Interviewer: How does a binder grip a helical surface where leucines and a phenylalanine lie among lysines and acidic side chains? That is the problem at this site on the phosphocarrier protein HPr from Mycoplasmatota.

The target sequence is: MVTFSGTVIDKLGFHARPASKVAKLAAEFKSEVKIFTGEKSGNAKSIMNIMALGIKSGADFRFEITGEDENEAAKAIKDLIIAEKLILE

The starting nanobody is: QGQLVESGGGLVQPGGSLRLSCADAGSIDDVDFLGWYRQAPGKERELVARIILGVRIEYADFVKGRFTISRDNAKSTLYLQMNSLKPEDTAMYYCAKGDLQGGKTTIAYWGQGTRVTVSA

Structure prediction before any mutation:
């Protein structure tokens, strides 16, 4: 299992555009991809699950990625959310 | 809108280099990937390289290490730098953009192609 965390800097939060891209990218991997905010969690391969978390600007989130391609998935998803300027790294 | 125009093809000797360009690929946020495909005479069109969601780059096994895909966001242009060219790289090269749905590639737009000929 690979994990990484971030704090949203986007003024709109973890909104539909980055959520859609994360879901599409995560779906390309065999690994399970879960996203957390506090006690809430969802399947990050589902835009509806990500949006239901309501992750707002300034909020913390965490990914947990488990599977045979977990390292590749984690790197790709982290690179995507940085490129979308959802977080700084 | 959505018109893809390739350029940079030509005749080159083995071991030579070419840089292919594809203009008007700037709507990357409207599609899941941008890529280069090729078709040699009598063969099916095959993937050469693609950029997925702006961050994941994939190369076909036969071109890895010799070709580099890249994009210039300011010019809305996709590139393929082709080095160490071989006669078997002779083909029509196409720029494409499209979507990924359930592990299946759907091409939304194809370019007209640019011819690459590698011959002594």
């Amino acid at each position: 299992m690979v994990t990484f965390s971030g704090t949203v800097i986007d003024k709109l939060g973890f909104h539909a555009r980055p959520a859609s891209k994360v879901a599409k990218l995560a779906a390309e991997f065999k690994s399970e991809v879960k996203i957390f905010t506090g006690e809430k969690s969802g399947n990050a391969k589902s835009i509806m699950n990500i949006m239901a978390l309501g992750i707002k600007s300034g909020a913390d989130f965490r990914f947990e990625i488990t599977g045979e391609d977990e390292n590749e998935a984690a790197k790709a998803i982290k690179d995507l959310i940085i490129a979308e300027k959802l977080i700084l790294e | 809108q959505g018109q893809l125009v390739e350029s940079g093809g030509g005749l080159v000797q083995p071991g030579g280099s070419l840089r292919l360009s594809c203009a008007d690929a700037g709507s990357i946020d409207d599609v899941d990937f941008l890529g280069w495909y090729r078709q040699a005479p009598g063969k099916e069109r095959e993937l050469v390289a693609r950029i997925i969601l702006g961050v994941r780059i994939e190369y076909a096994d036969f071109v890895k290490g010799r070709f580099t895909i890249s994009r210039d966001n300011a010019k809305s242009t996709l590139y393929l730098q082709m080095n160490s060219l071989k006669p078997e790289d002779t083909a029509m090269y196409y720029c494409a953009k499209g979507d990924l749905q359930g592990g299946k590639t759907t091409i939304a737009y194809w370019g007209q192609g640019t011819r690459v000929t590698v011959s002594a």

Designer: It has to cover greasy surface while accommodating the charges around it. Every structure and binding change here is a computational prediction, not an observation. Numbering runs sequentially along each chain, without an antibody scheme.

Interviewer: The binder's Leu100, in CDR3, rests against target Glu28. Give me a call on Leu100Asn: keep, cut, or indifferent?

Designer: Cut; predicted binding worsens. The mutant has no reliable bound arrangement. A shorter, polar amide may be a poor substitute for leucine against the glutamate's carbon stem.

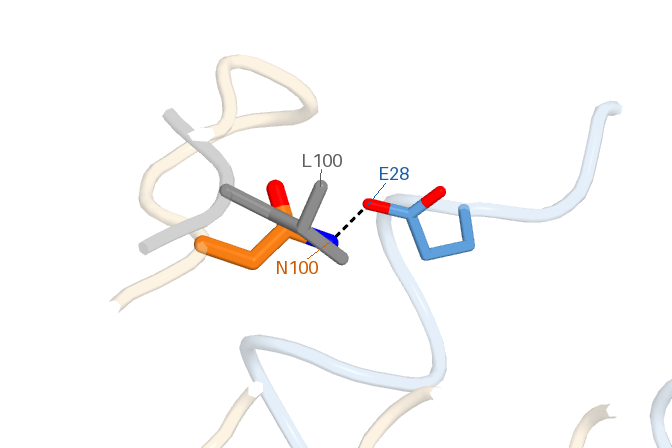
Leu100Asn beside target Glu28, with the old side chain gray, the new one orange and target residues blue. Dashes in these pictures mark polar contacts in a single prediction; some don't hold up in repeat predictions, and the text doesn't count them.

Interviewer: In CDR2, Leu53 touches target Lys21, Lys24 and Leu25. Does Leu53Phe compromise recognition?

Designer: No, predicted recognition improves greatly, and this becomes the current lead. Phenylalanine keeps those neighbors and reaches target Leu80, while binder Arg56 gains a salt bridge to target Glu72. The larger ring probably fills the space between the leucines and lysine stems more completely.

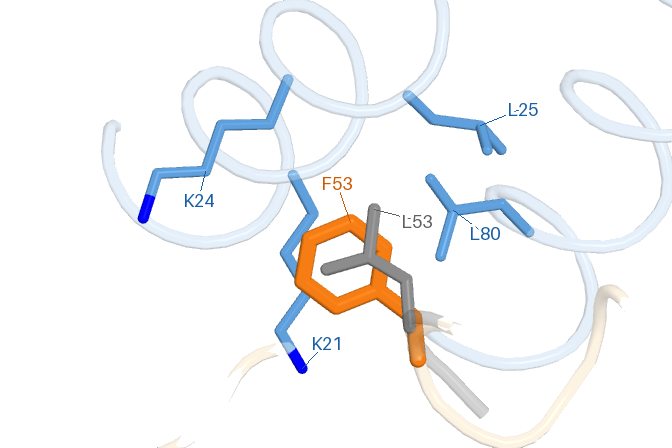
Leu53Phe with target Lys21, Lys24, Leu25 and Leu80.

Interviewer: Besides that salt bridge, Arg56 in CDR2 contacts target Leu25 and Phe29. Does the Arg56Tyr mutant bind less well than the current lead?

Designer: No, it is predicted to bind better, so the edit stays. Tyrosine lies against target Leu25, Phe29, Glu72 and Ala76, and hydrogen-bonds to Glu72. Its ring seems to suit the nonpolar patch while still offering the acid a polar partner.

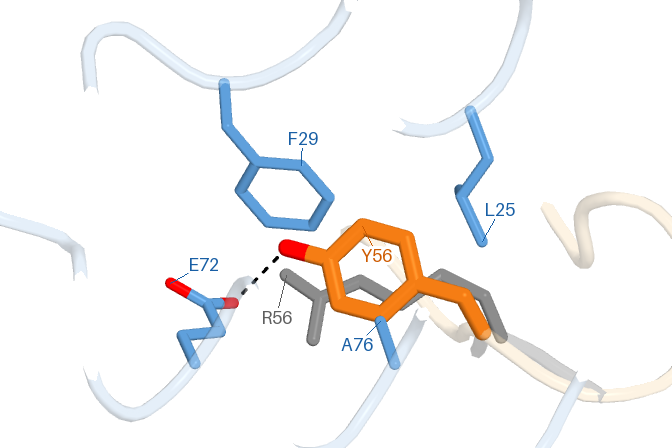
Arg56Tyr with target Leu25, Phe29, Glu72 and Ala76.

Interviewer: Ile107 in CDR3 has no lasting contact with the target. Rate Ile107Val as positive, negative, or null for affinity.

Designer: Null is the prediction, and isoleucine stays. Valine makes no steady contact either, so trimming a carbon probably leaves the interface alone.

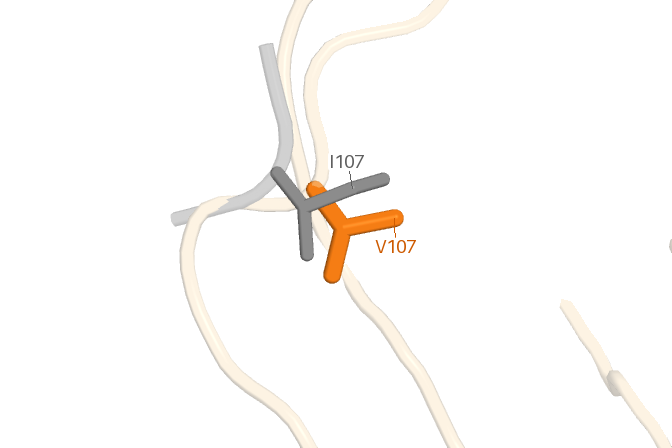
Ile107Val, with no target residue near enough to draw.

Interviewer: I'm thinking about Ile28Phe and Leu34Val in CDR1, with Thr105Ser in CDR3. None of the old residues steadily touches the target. Worth it?

Designer: Probably, yes. A gain in binding is predicted, and all three join the current lead. The new residues also lack steady target contacts, so the contacts don't explain it. An effect on loop shape is possible, but no single edit can take the credit.

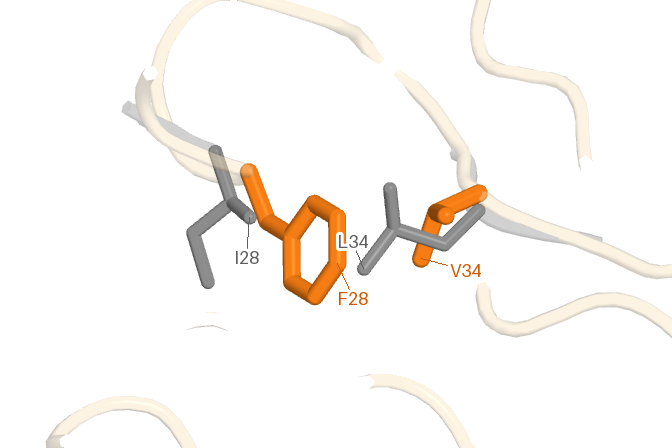
Ile28Phe and Leu34Val, with no target residue near enough to draw.

Interviewer: In CDR2, Ile52 grazes target Leu25 and Glu28, Tyr56 holds its patch around target Phe29 and Glu72, and Glu58 sits near the like-charged target Glu28. Keep or cut Ile52Tyr, Tyr56Val and Glu58Phe together?

Designer: Cut; predicted binding worsens sharply. Tyr52 meets target Leu25 and hydrogen-bonds to Glu28, Val56 touches target Leu25, Ala76 and Leu80, and Phe58 reaches target Phe29. But the bond to target Glu72 is gone, binder Phe53 loses target Leu25, and binder Val55 trades target Asp79 for Ala83. The new contacts may come at the cost of better ones, though the edits' effects can't be separated.

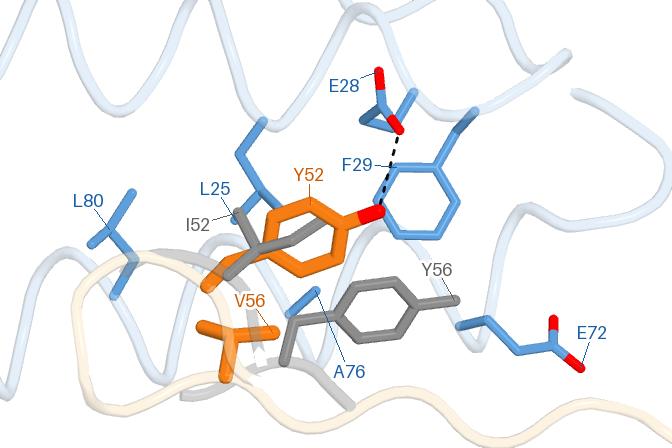
Tyr56Val and Ile52Tyr with target Leu25, Glu28, Phe29, Glu72, Ala76 and Leu80.

Interviewer: Binder Phe53 sits among target Lys21, Lys24, Leu25 and Leu80. Does Phe53Gln compromise recognition?

Designer: Yes, severely, by the prediction, and no dependable complex emerges. A flexible amide presumably can't replace a broad nonpolar ring against those leucines.

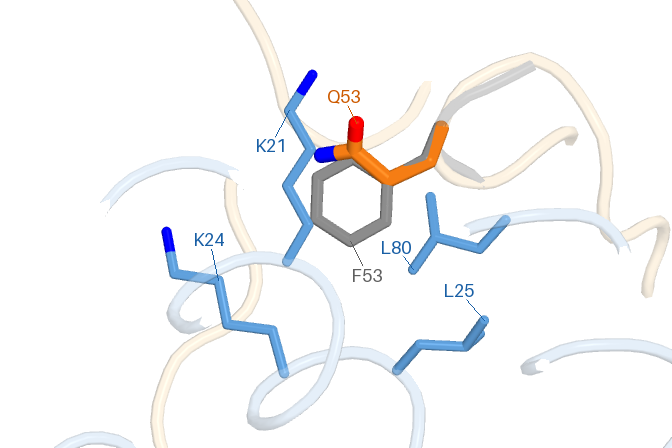
Phe53Gln laid onto the earlier design's pose, with target Lys21, Lys24, Leu25 and Leu80.

Interviewer: Binder Tyr56 spans target Leu25, Phe29, Glu72 and Ala76. Does the Tyr56Leu mutant bind less well than the current lead?

Designer: Yes, it is expected to bind less well. Leucine keeps Leu25 and Phe29 but loses Ala76 and Glu72, hydrogen bond included. Binder Ile52 settles against target Glu28, while binder Leu100 loses a contact with target Lys24. Being nonpolar apparently isn't enough here without tyrosine's reach or hydroxyl.

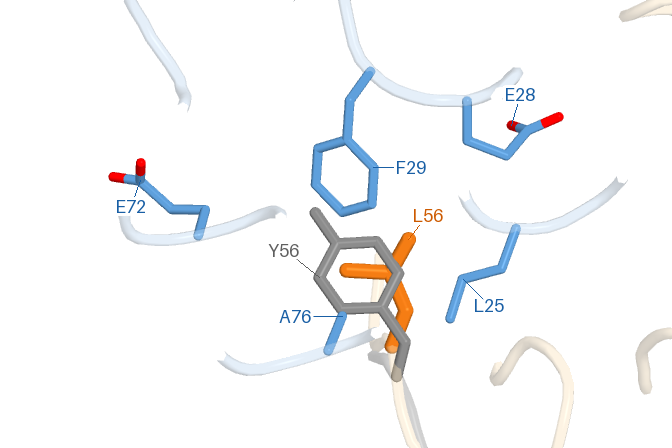
Tyr56Leu with target Leu25, Glu28, Phe29, Glu72 and Ala76.

Interviewer: Gly102 in CDR3 only brushes target Ala27. Is Gly102Gln positive, negative, or null for affinity?

Designer: Most likely null, as modelled, so glycine stays. Glutamine also just skims Ala27, suggesting that its extra atoms find little to hold.

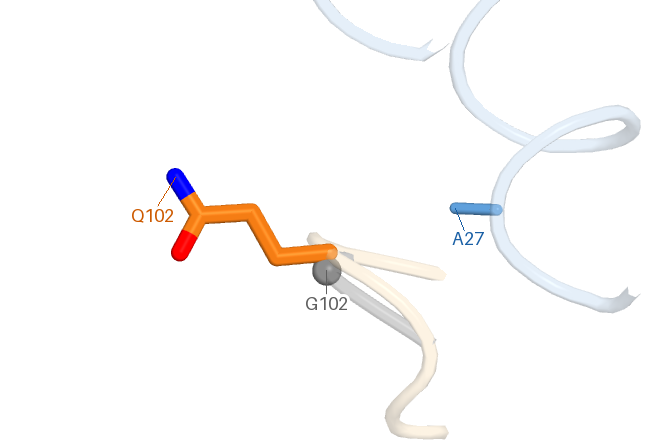
Gly102Gln beside target Ala27.

Interviewer: What about Phe53Ala, Tyr56Phe and Leu100Gln? The two binder rings share target Leu25 and reach Leu80 and Glu72 respectively, while Leu100 touches target Lys24 and Glu28. Worth it?

Designer: Probably not; binding is predicted to fall steeply, with no trustworthy placement on the target. The mutant gives up a ring, a hydroxyl and a nonpolar side chain at once. Any could matter, so this doesn't tell us what the hydroxyl alone is worth.

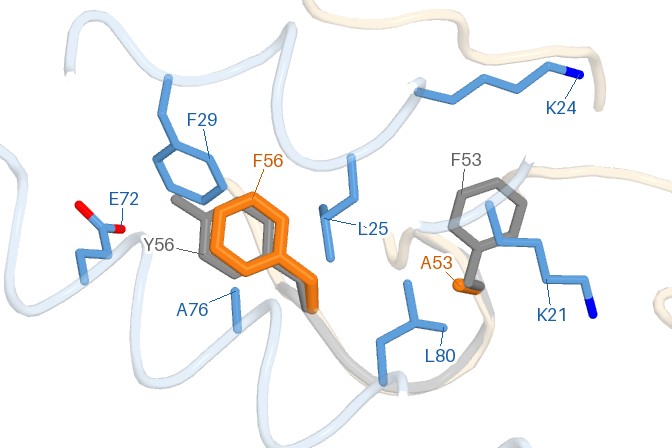
Phe53Ala and Tyr56Phe laid onto the earlier design's pose, with target residues including Lys24, Leu25, Phe29, Glu72 and Leu80.

Interviewer: Val55 in CDR2 leans on target Asp79 and Leu80. Your call on Val55His?

Designer: Cut; computed binding worsens. Histidine keeps Asp79 but loses Leu80. Binder Tyr56 also loses its close fit against target Glu72, as does binder Leu100 against target Lys24. The bigger, more polar ring may nudge the binder out of position.

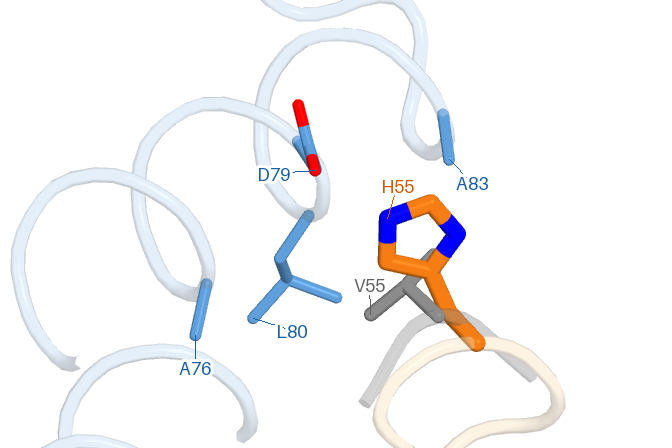
Val55His with target Ala76, Asp79, Leu80 and Ala83.

Interviewer: Asp32 in CDR1 forms a salt bridge with target Lys24, binder Phe53 covers the target's lysine and leucine patch, and binder Gly102 skims target Ala27. Do Asp32Tyr, Phe53Asp and Gly102Trp together compromise recognition?

Designer: Yes, predicted recognition suffers badly, and the binding geometry is uncertain. Losing the salt bridge and putting a charge beside leucines are both plausible causes, but neither is isolated from the other or from the added tryptophan.

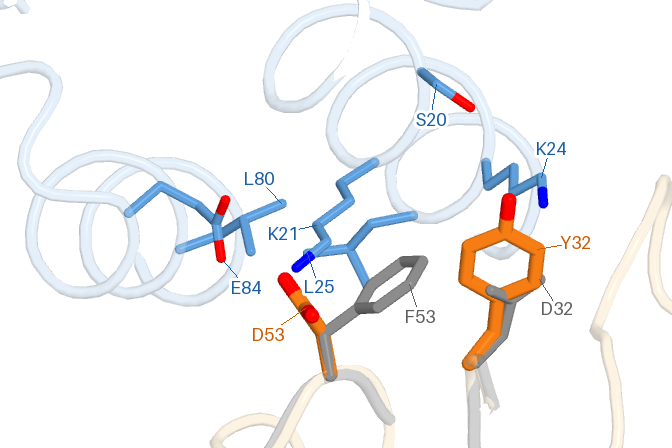
Phe53Asp and Asp32Tyr laid onto the earlier design's pose, with target residues including Lys21, Lys24, Leu25 and Leu80.

Interviewer: Binder Leu100 lies against target Lys24 and Glu28. Does the Leu100Trp mutant bind less well than the current lead?

Designer: Yes, far less well in the prediction. Tryptophan touches Glu28, hydrogen-bonds to it and makes a backbone hydrogen bond with Lys24, and binder Gly103 adds a backbone bond with Glu28. However, binder Arg50 loses its salt bridge to that glutamate, and binder Tyr56 loses target Ala76. The bulky ring probably disrupts more than the new bonds repay.

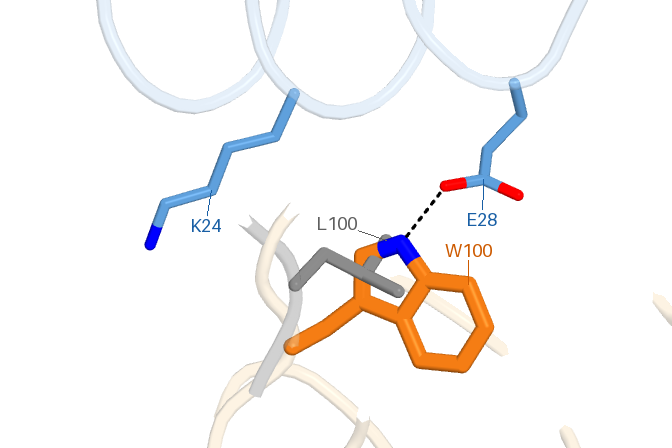
Leu100Trp with target Lys24 and Glu28.

Interviewer: Rate Val55Arg, Tyr56Trp and Leu100Arg together. The old binder residues contact the target around Leu80, Phe29 and Glu28, respectively.

Designer: Strongly negative for predicted affinity, with no convincing bound structure. All three side chains grow and two add positive charge, so crowding or charge burial is plausible, though no one edit can be blamed.

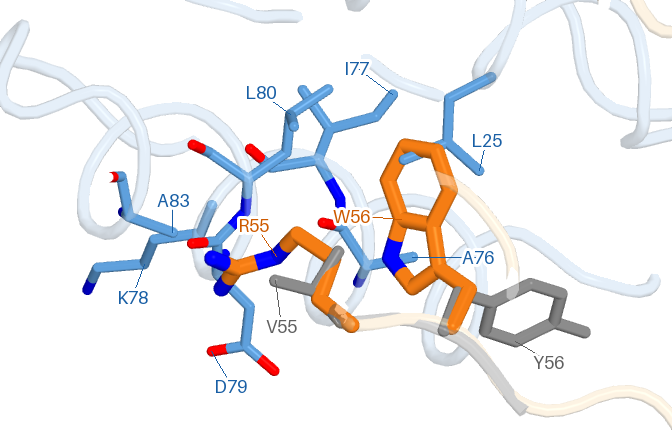
Tyr56Trp and Val55Arg laid onto the earlier design's pose, with target residues including Leu25, Ala76, Asp79, Leu80 and Ala83.

Interviewer: And Val55Arg alone, replacing the binder valine against target Asp79 and Leu80? Worth it?

Designer: Probably not; a large drop in binding is predicted. Arginine loses both contacts and merely grazes target Ala83, forming no salt bridge with Asp79. It seems too long for this spot, despite the opposite charge nearby.

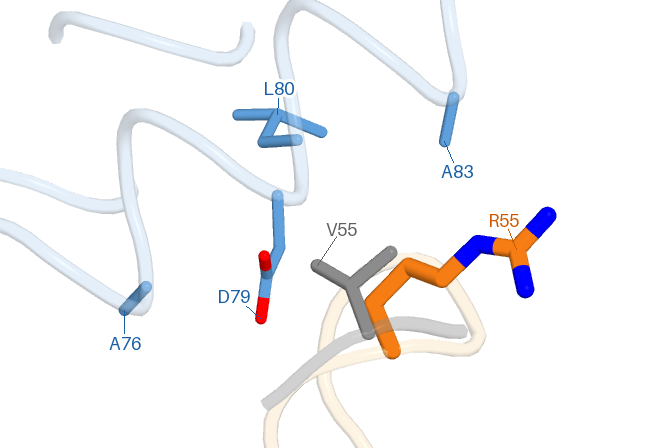
Val55Arg with target Ala76, Asp79, Leu80 and Ala83.

Interviewer: Starting from those same valine contacts, give me a call on Val55Thr.

Designer: Indifferent; predicted binding is about flat, and valine stays. Threonine lightly touches target Asp79, Leu80 and Ala83. It shares valine's small, branched shape, unlike histidine and arginine, which suggests that size matters more here than strict hydrophobicity.

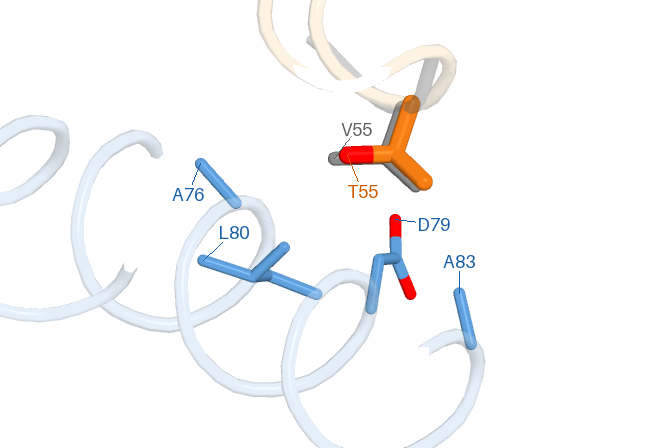
Val55Thr with target Ala76, Asp79, Leu80 and Ala83.

Interviewer: Arg50 in CDR2 makes the salt bridge to target Glu28. Does Arg50Leu compromise recognition?

Designer: Yes, modelled recognition is heavily compromised, and the mutant can't be placed with confidence. Leucine has no charge to pair with the glutamate, which likely explains the loss.

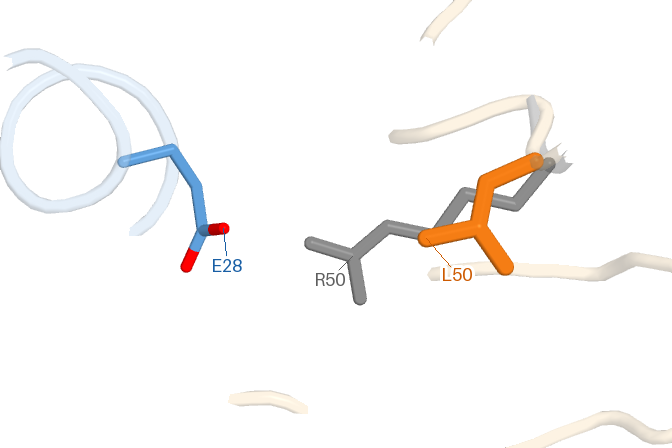
Arg50Leu laid onto the earlier design's pose, with target Glu28.

Interviewer: Arg50Asn puts a polar residue in place of that same salt-bridging arginine. Does this mutant bind less well than the current lead?

Designer: Yes, much weaker binding is expected, again without a well-defined complex. Since a short neutral amide also falls short, the position probably needs arginine's charge, its reach, or both.

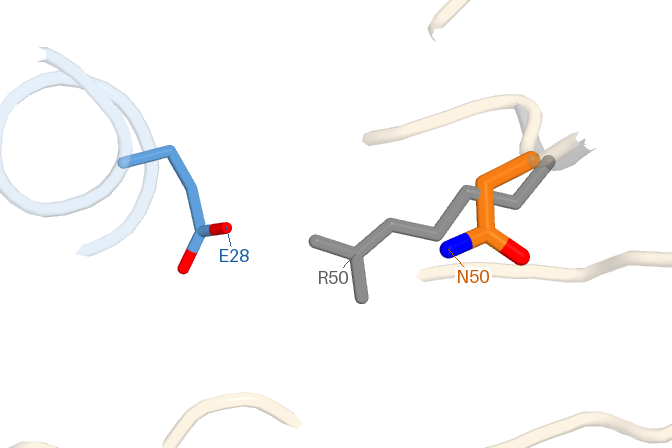
Arg50Asn laid onto the earlier design's pose, with target Glu28.

Interviewer: Binder Tyr56 covers target Leu25, Phe29 and Ala76 and hydrogen-bonds to Glu72. Is Tyr56Glu positive, negative, or null?

Designer: Very negative for computed affinity, and no credible binding mode appears. Glutamate removes the ring and would bring a negative charge close to Glu72, probably adding repulsion to the lost packing.

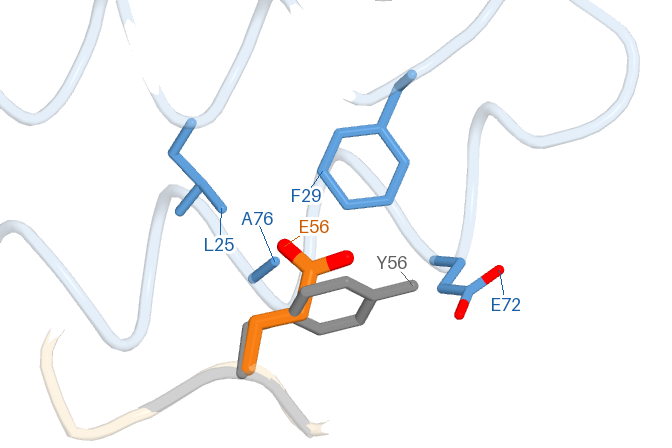
Tyr56Glu laid onto the earlier design's pose, with target Leu25, Phe29, Glu72 and Ala76.

Interviewer: Which design comes out best overall?

Designer: The one carrying Ile28Phe, Leu34Val, Leu53Phe, Arg56Tyr and Thr105Ser. It is predicted to bind far better than the start, with a confidently modelled interface.

Its sequence is: QGQLVESGGGLVQPGGSLRLSCADAGSFDDVDFVGWYRQAPGKERELVARIIFGVYIEYADFVKGRFTISRDNAKSTLYLQMNSLKPEDTAMYYCAKGDLQGGKSTIAYWGQGTRVTVSA

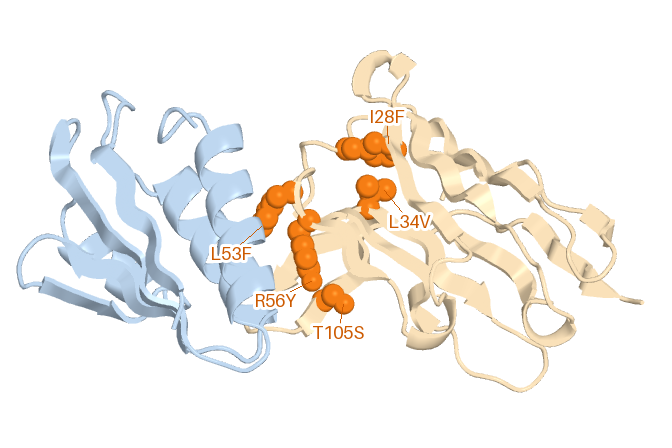
The whole final complex, with the target pale blue, the binder pale orange and side chains that differ from the start as orange spheres.

Interviewer: So what does this target want from a binder?

Designer: The predictions favor an interface carried mainly by CDR2. That means phenylalanine at binder position 53, against target Lys21, Lys24, Leu25 and Leu80, and tyrosine at 56, covering target Leu25, Phe29 and Ala76 while bonding to Glu72. They favor arginine at 50 to pair with target Glu28, and a small branched residue, valine or threonine, at 55.

Outside that loop, leucine at binder position 100 fares better than asparagine or tryptophan beside target Lys24 and Glu28. Binder Asp32 pairs with target Lys24, and binder Glu58 remains near the like-charged target Glu28, but no mutant isolates either effect.

The predictions argue against glutamine at binder position 53, leucine or an acid at 56, shorter neutral residues at 50, and extra bulk at 55 or 100. They favor preserving the ring contacts and the Arg50 salt bridge over adding new contacts that displace them.